The target is a protein kinase domain-containing protein from Mesangiospermae.

Target sequence: MQSGRATAKTDVYSFGVLILEIVSGKRPTDSSFIEKGLNIVGWLNLLVAENRRREIVDPHCEGVQPSSLDSLLLLAIQCVSSIPEDRPTMHRVVQIMESEVTTPCPIDFYDSN

Starting nanobody binder, numbered sequentially along the chain: EVQLVESGGGVVQPGGSLRLSCAASGFSLGIYGTSWVRQAPGKGPEWVSSISGILDTILYADSVKGRFTISRDNSKNTLYLQMNSLRPEDTALYYCARDYLGPRRAPSLEGFDHSSQGTLVTVSS

Predicted starting complex, target first:
Amino acid sequence: MQSGRATAKTDVYSFGVLILEIVSGKRPTDSSFIEKGLNIVGWLNLLVAENRRREIVDPHCEGVQPSSLDSLLLLAIQCVSSIPEDRPTMHRVVQIMESEVTTPCPIDFYDSN
Amino acid sequence: EVQLVESGGGVVQPGGSLRLSCAASGFSLGIYGTSWVRQAPGKGPEWVSSISGILDTILYADSVKGRFTISRDNSKNTLYLQMNSLRPEDTALYYCARDYLGPRRAPSLEGFDHSSQGTLVTVSS
Repeated sequence: MQSGRATAKTDVYSFGVLILEIVSGKRPTDSSFIEKGLNIVGWLNLLVAENRRREIVDPHCEGVQPSSLDSLLLLAIQCVSSIPEDRPTMHRVVQIMESEVTTPCPIDFYDSN
Repeated sequence: EVQLVESGGGVVQPGGSLRLSCAASGFSLGIYGTSWVRQAPGKGPEWVSSISGILDTILYADSVKGRFTISRDNSKNTLYLQMNSLRPEDTALYYCARDYLGPRRAPSLEGFDHSSQGTLVTVSS
């Protein structure tokens, strides 16, 4: 088992990116933000700064309760914090996922073309 | 440092209106959910209303639906509660709280990690 605080915080960050991919329907290398010189976290930060936060959510996430999407988005933002000490532990992440999130977005996690 | 500072409390007659404000600093209301909570004399905390940070999901306690309106101005980082048709049972200390677990109808602070001191609202004839 890999251990250490740096490794645990890296695992949390990667999980945050995964959450963002699920909610947005986009991969980290999606051309829609790569053309702007951004990764998915940079794209998130841009949308928040421009008061366009709702564009984060894939329009096809119709089956997900809004409160679950809000909780998942807040969790992802905390996980990808640029300050590692502000990131939750993986234990906390699992706790939130089990208590707050009922159903992920029905769109495939990755485009299977 | 995360801080929440409320204002707008006072004394009003039944049927009257008040508007509460809650100025946030140290975090963005456009990211974190926030709630209004009230505590009547001799009672425990009662959740009143919430607005989520990202998707602007709004929830109300049944006791205030149709009379209270929560809103937020992200440019001023300020949360509001418009209270109309006030009743004596609305008399309470009102405070705002940050919800780091997402929108919920909790009377306790377990999902609320920061709160304001509170402003007294008294509804009496």

Every structure and outcome here is a computed prediction, with no binding measurement behind it.

Problem: Is changing the binder's isoleucine 54 to aspartate and leucine 55 to histidine an upgrade or a downgrade?

Solution: A predicted downgrade, so the starting design remains the baseline, our best so far. Ile54 rests against the target's Arg53, Leu73 and Ile77, while Leu55 nestles among its Arg54, Val57, Leu69, Asp70 and Leu73. The mutant has no reliable docked position, probably because charged and polar side chains suit this largely greasy patch poorly.

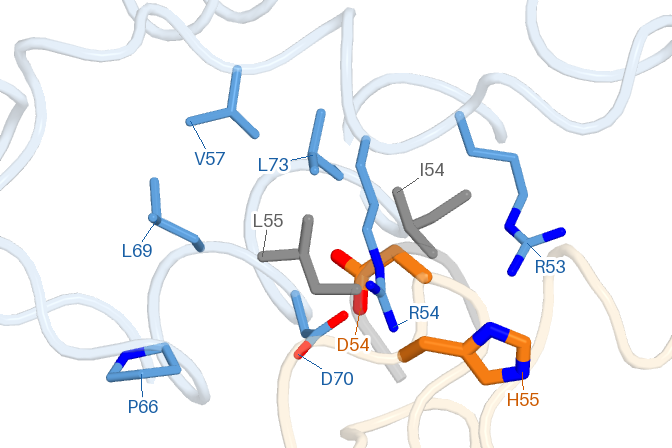
Isoleucine 54 to aspartate and leucine 55 to histidine, overlaid on the baseline pose near target Arg53 and Leu73, with old side chains gray, new ones orange and target residues blue. The close-ups each come from a single predicted structure, whose polar contacts are dashed; the text follows the consensus of the predictions, so the two can differ.

Problem: Does changing aspartate 56 to glutamate and tyrosine 100 to phenylalanine improve the binder's fit?

Solution: No, predicted binding worsens. Asp56 forms salt bridges with target Arg53 and Arg54, while Tyr100 only grazes the target. Glutamate keeps the charge but reaches farther, and phenylalanine drops a hydroxyl. With the mutant's placement uncertain, the contacts don't explain the loss.

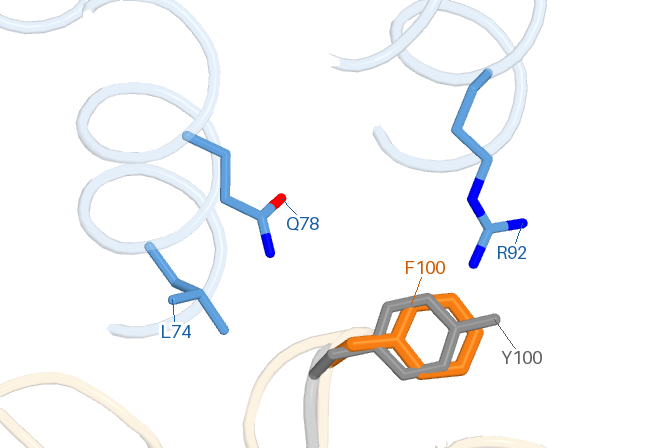
Tyrosine 100 to phenylalanine, beside target Leu74, Gln78 and Arg92.

Problem: Does changing glycine 30 to histidine and leucine 101 to methionine disrupt the binder's association with the target?

Solution: Yes, modelled association suffers. In the baseline, Gly30 and Leu101 make backbone hydrogen bonds with target Arg53 and Ser71 respectively, and Leu101 leans on target Ile96. The mutant yields no convincing complex. Either histidine's bulk or methionine's flexibility could be responsible.

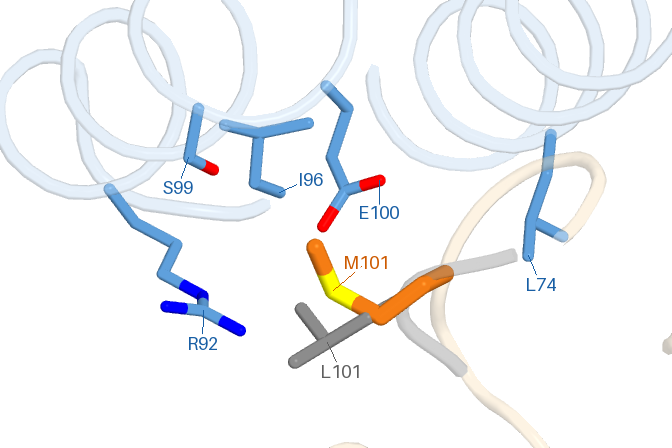
Leucine 101 to methionine, overlaid on the baseline pose near target Ile96 and Glu100.

Problem: Up, down or flat: where does binding go with glycine 30 to glutamate and tyrosine 32 to methionine?

Solution: Down, in the prediction. With no dependable placement, neither Gly30's backbone bond to target Arg53 nor Tyr32's contact with target Leu74 has a clear successor. Glutamate could in principle pair with the arginine, but its length, or the loss of the aromatic ring at 32, may outweigh that.

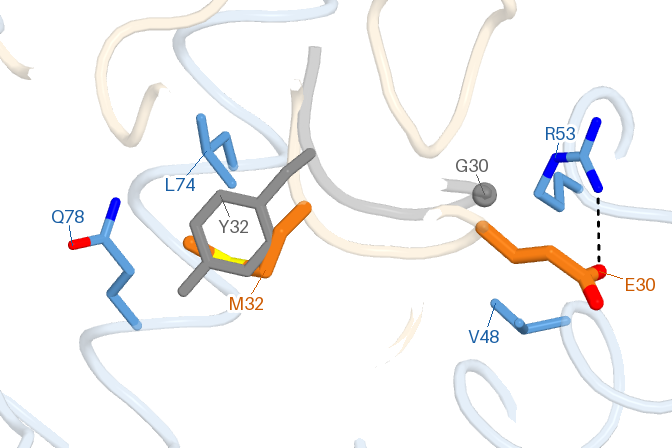
Glycine 30 to glutamate and tyrosine 32 to methionine, near target Arg53 and Leu74.

Problem: Would ordering isoleucine 54 to threonine with leucine 101 to isoleucine give me a better binder?

Solution: No, it is expected to be worse. Threonine puts a smaller, polar group where Ile54 meets target Leu73 and Ile77, while isoleucine moves the branch point of the side chain touching target Ile96. The binding geometry is unresolved, and this pair alone cannot separate the two effects.

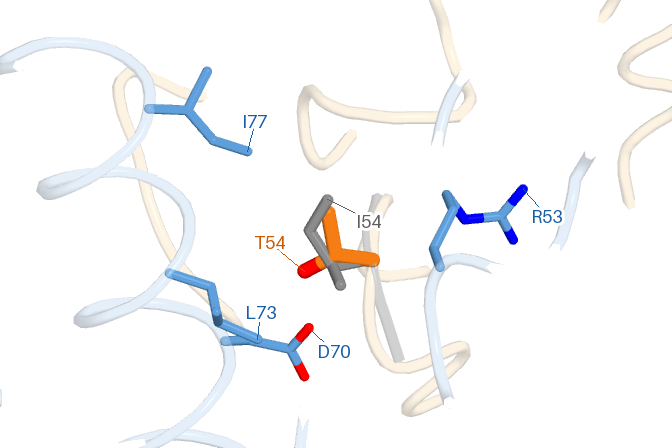
Isoleucine 54 to threonine, overlaid on the baseline pose near target Leu73 and Ile77.

Problem: Is glycine 53 to threonine with leucine 55 to valine an upgrade or a downgrade for the binder?

Solution: Neither; it is a predicted sideways move, and the baseline stays. The binder docks differently, however. Gly53's backbone hydrogen bond to target Arg53 gives way to one between Thr53 and target Arg92. Val55 touches target Pro88, away from Leu55's patch around target Leu69 and Leu73. The tie therefore says little about whether the original site tolerates these substitutions.

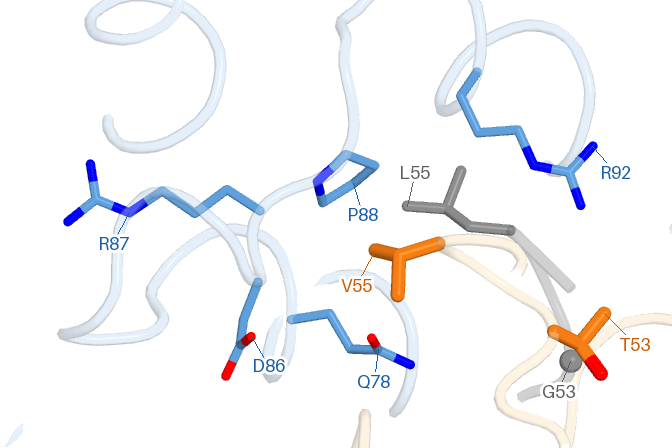
Glycine 53 to threonine and leucine 55 to valine near target Pro88 and Arg92, with the old binder overlaid on the new pose.

Problem: Does leucine 101 to isoleucine, on its own, improve complementarity with the target?

Solution: Yes, predicted binding improves, and this becomes the baseline. Ile101 keeps the backbone bond to target Ser71 and the contact with Ile96, and also reaches the target's Glu100. Branching nearer the backbone seems to fit this surface better. The result also points to threonine 54 as the liability in the earlier pair.

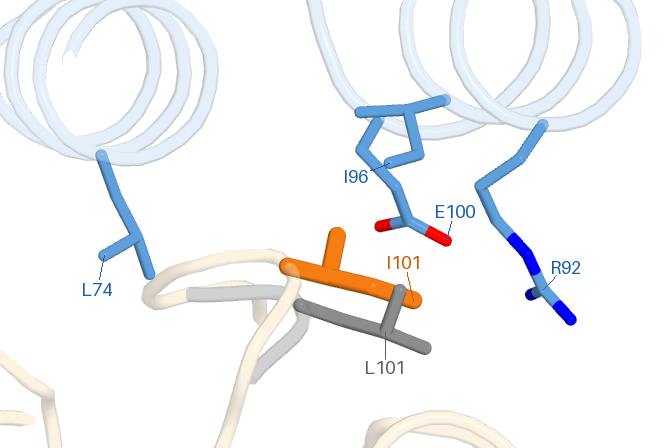
Leucine 101 to isoleucine, among target Leu74, Arg92, Ile96 and Glu100.

Problem: Does changing the binder's leucine 55 to isoleucine and proline 103 to arginine disrupt association?

Solution: Yes, severely, according to the prediction. Leu55 fits against target Val57, Leu69, Asp70 and Leu73, and Pro103 against target Ser67 and Asp70. No trustworthy arrangement replaces these contacts. Altered branching may spoil the first fit, or losing proline's rigid ring may loosen its loop.

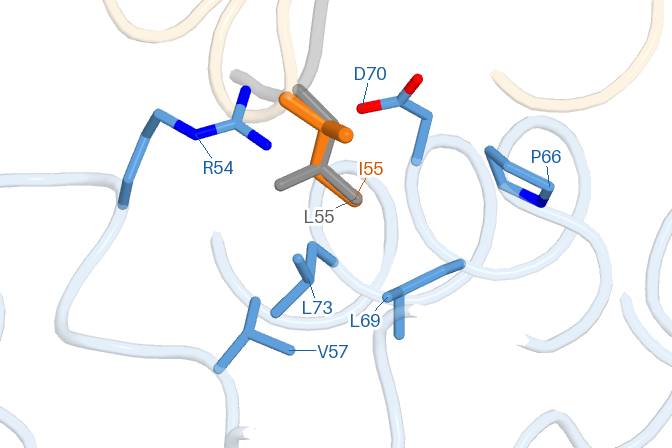
Leucine 55 to isoleucine, beside target Val57, Leu69, Asp70 and Leu73.

Problem: Up, down or flat: how do serine 52 to lysine and aspartate 99 to leucine affect binding?

Solution: Down, as computed. Ser52 hydrogen-bonds to target Asp70, while Asp99 merely brushes target Leu74. Lysine looks like a natural partner for an aspartate, but may be too long for a spot serine already bridges. The mutant cannot be placed securely, and Leu99 may share the blame.

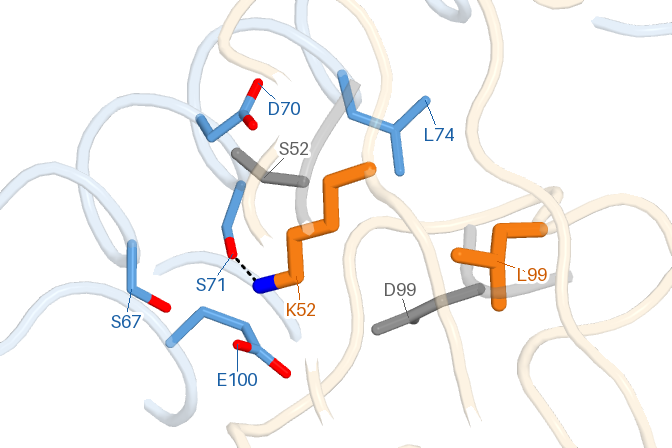
Serine 52 to lysine and aspartate 99 to leucine, near target Asp70 and Leu74.

Problem: Would ordering glycine 53 to phenylalanine give me a better binder than I have now?

Solution: No, a far worse one is predicted. The binder's Gly53 lies close enough to the target's Arg53 for a backbone hydrogen bond, and the mutant finds no clear way to dock. A large ring probably cannot fit here, or the loop needs glycine's flexibility. Either would agree with the shifted pose of the Thr53 mutant.

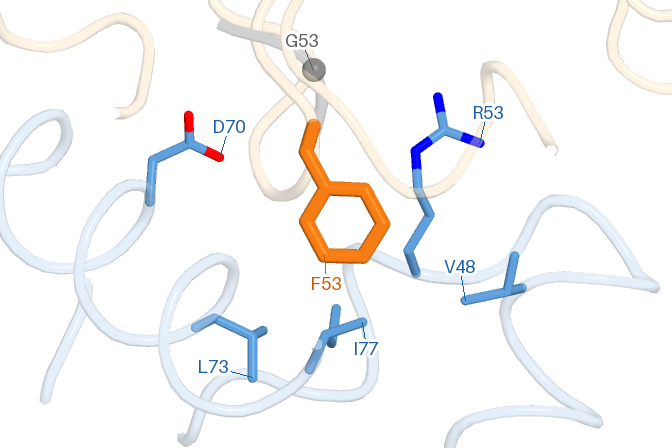
Glycine 53 to phenylalanine, near target Val48, Arg53 and Ile77.

Problem: Is tyrosine 100 to lysine with isoleucine 101 to tyrosine an upgrade or a downgrade?

Solution: A modelled downgrade. In the current baseline, Tyr100 makes a backbone bond to target Gln78, hydrogen-bonds to target Arg92 and joins Ile101 against target Ile96. The mutant's contacts are uncertain, but lysine may repel the arginine, and a ring at 101 may crowd the surface.

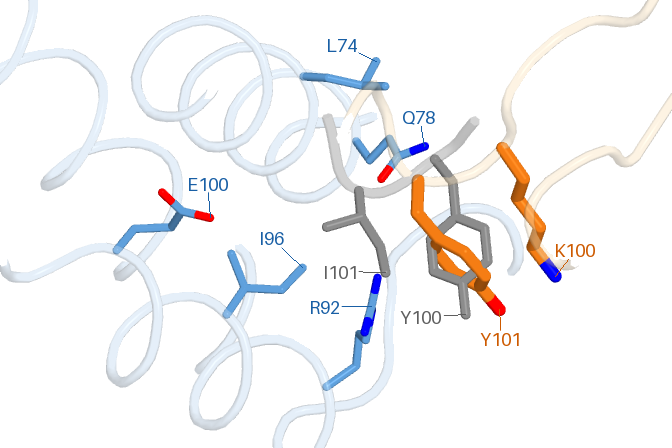
Tyrosine 100 to lysine and isoleucine 101 to tyrosine, near target Gln78, Arg92 and Ile96.

Problem: Do isoleucine 54 to phenylalanine and tyrosine 100 to tryptophan improve complementarity?

Solution: No, predicted binding is about the same, so neither is kept. Phe54 retains the contacts with target Arg53, Leu73 and Ile77 and adds a backbone bond to target Asp70. Trp100 still lies against target Arg92 and Ile96 but lacks the hydrogen bond to that arginine. Elsewhere, binder Leu55 and Arg104 lose packing against target Leu73 and Glu100 respectively. Gains and losses appear to cancel.

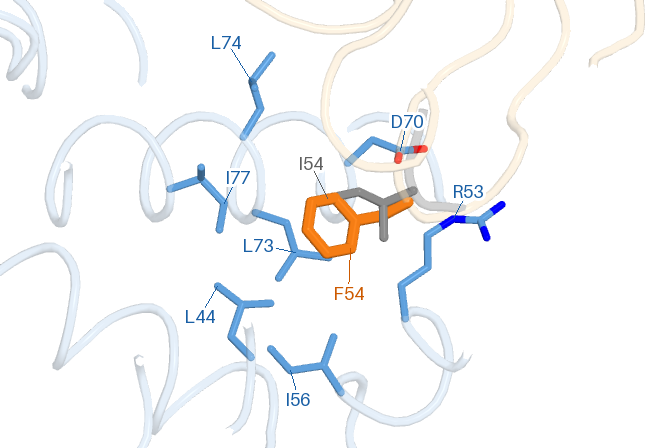
Isoleucine 54 to phenylalanine, among target Arg53, Asp70, Leu73 and Ile77.

Problem: Does changing the binder's aspartate 99 to asparagine and glycine 102 to leucine disrupt association?

Solution: Yes, association is predicted to weaken. Both original residues skim target Leu74, and Gly102 also skims target Ser71, yet the mutant has no well-defined docking. Light contact need not mean spare room: the charge at 99 or the glycine at 102 may help shape the loop.

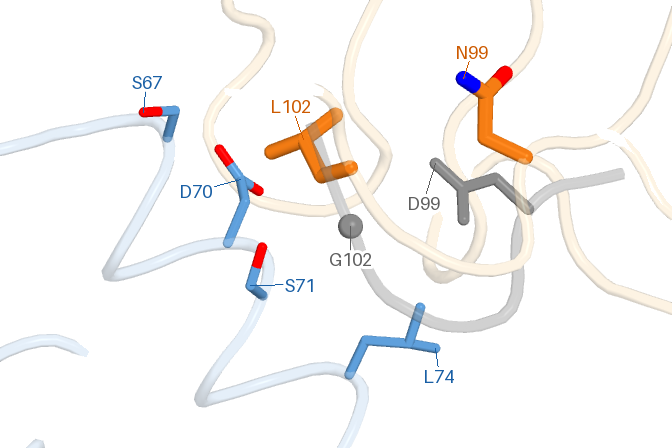
Aspartate 99 to asparagine and glycine 102 to leucine, near target Ser71 and Leu74.

Problem: Up, down or flat: what happens to binding with aspartate 56 to tryptophan and glycine 102 to leucine?

Solution: Down, by prediction. Tryptophan cannot reproduce Asp56's salt bridges to target Arg53 and Arg54, and no credible alternative interface emerges. Leu102 now appears in two losing mutants, which makes it a suspect, although neither isolates it.

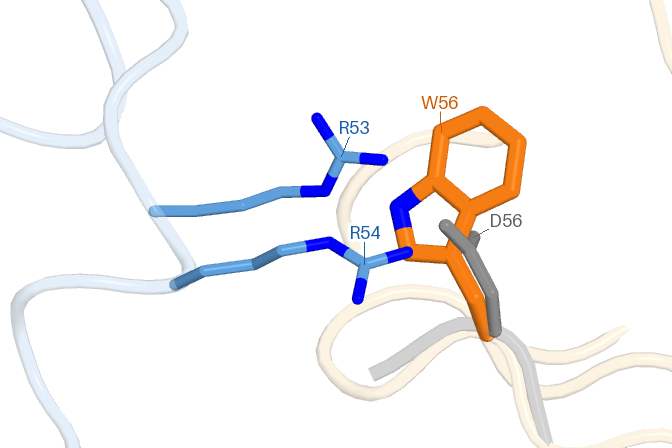
Aspartate 56 to tryptophan, overlaid on the baseline pose beside target Arg53 and Arg54.

Problem: Would ordering tyrosine 32 to phenylalanine with tyrosine 100 to threonine give me a better binder?

Solution: Yes, a better one is predicted, and both substitutions join the baseline. Phe32 keeps the contact with target Leu74 and adds target Gln78, suggesting that the ring matters more than the hydroxyl. Thr100 preserves the backbone bond to Gln78 but gives up target Arg92 and Ile96. Binder Arg104 also loses its packing and salt bridge with target Glu100. The contacts thus explain the gain only partly, and neither substitution can claim it alone.

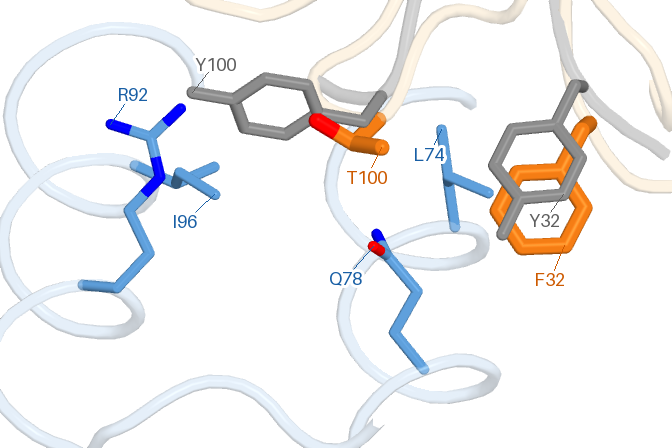
Tyrosine 32 to phenylalanine and tyrosine 100 to threonine, near target Leu74, Gln78 and Arg92.

Problem: Is isoleucine 31 to glycine with glycine 102 to phenylalanine an upgrade or a downgrade?

Solution: A large predicted downgrade. Glycine removes the binder side chain that covers target Val48 and Ile77, while phenylalanine adds bulk near target Ser71 and Leu74. The mutant lacks a reliable bound arrangement, plausibly because it opens a gap in one place and crowds another.

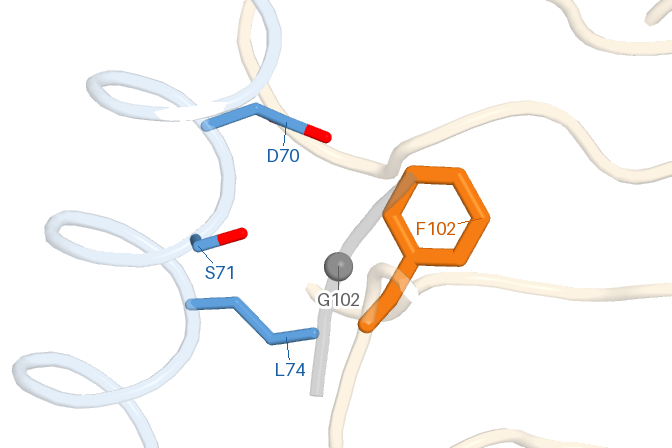
Glycine 102 to phenylalanine, beside target Asp70, Ser71 and Leu74.

Problem: Do aspartate 56 to isoleucine and aspartate 99 to threonine improve the binder's fit?

Solution: No, computed binding worsens sharply. Asp56 pairs with target Arg53 and Arg54, whereas Asp99 hardly reaches target Leu74. The mutant's position is unclear, but the lost salt bridges are the likelier cause, as with tryptophan at 56. Still, every mutant altering Asp99 has also lost ground.

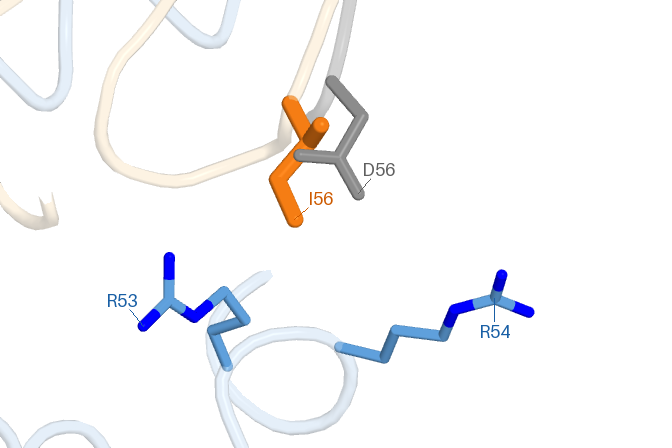
Aspartate 56 to isoleucine, beside target Arg53 and Arg54.

Problem: Does changing the binder's glycine 30 to aspartate and isoleucine 31 to phenylalanine disrupt association?

Solution: No, predicted association improves, and both substitutions are kept. Asp30 trades glycine's backbone bond to target Arg53 for a salt bridge, and presses against that arginine and target Val48. Phe31 keeps target Val48 and Ile77 and extends to Leu44, while binder Phe32 now touches Ile77 too.

Together, charge pairing and wider hydrophobic coverage seem to outweigh the losses: Leu55's backbone bond to target Asp70, Ile101's contact with target Ile96, and Pro103's with target Ser67. The earlier mutant with glutamate at 30 carries the same charge, so its longer side chain or different neighbours, including Met32, may explain the contrast.

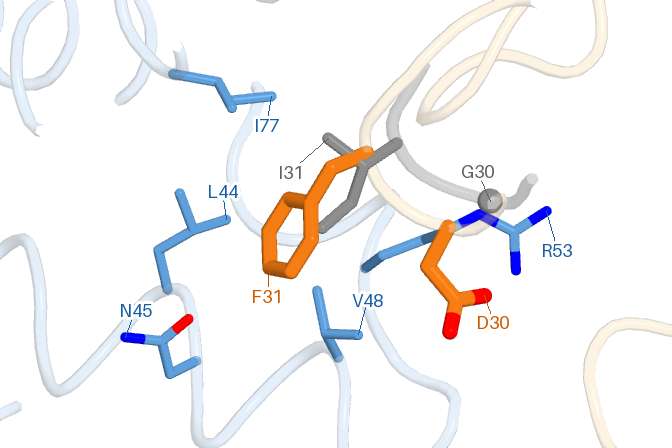
Glycine 30 to aspartate and isoleucine 31 to phenylalanine, near target Leu44, Val48, Arg53 and Ile77.

This mutant is the best design overall. It carries Asp30, Phe31, Phe32, Thr100 and Ile101, has a confidently modelled interface, and is predicted to bind far better than the start.

Final sequence: EVQLVESGGGVVQPGGSLRLSCAASGFSLDFFGTSWVRQAPGKGPEWVSSISGILDTILYADSVKGRFTISRDNSKNTLYLQMNSLRPEDTALYYCARDTIGPRRAPSLEGFDHSSQGTLVTVSS

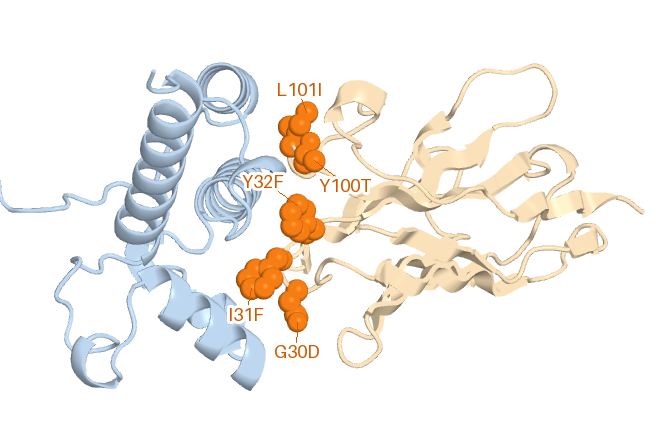
The final complex, with the target pale blue, the binder pale orange and side chains that differ from the start as orange spheres.

So what does this target want? The predictions favor hydrophobic coverage of its helices, with binder Phe31 and Phe32 over target Leu44, Val48, Leu74 and Ile77, and binder Ile54 and Leu55 around target Leu73. Phenylalanine also appears tolerable at 54. Beside that patch, they favor short acidic side chains at binder 30 and 56 facing target Arg53, and the best design retains the small hydrogen-bonding Ser52 and Thr57 against target Asp70. At binder 101, isoleucine is the only gain shown in isolation, while threonine suffices at 100 when paired with Phe32.

The predictions discourage polar residues at binder 54, bulk at Gly53 and, on the less certain evidence of paired substitutions, bulk at Gly102, stripping the side chain from 31, or replacing Leu55 or Asp56.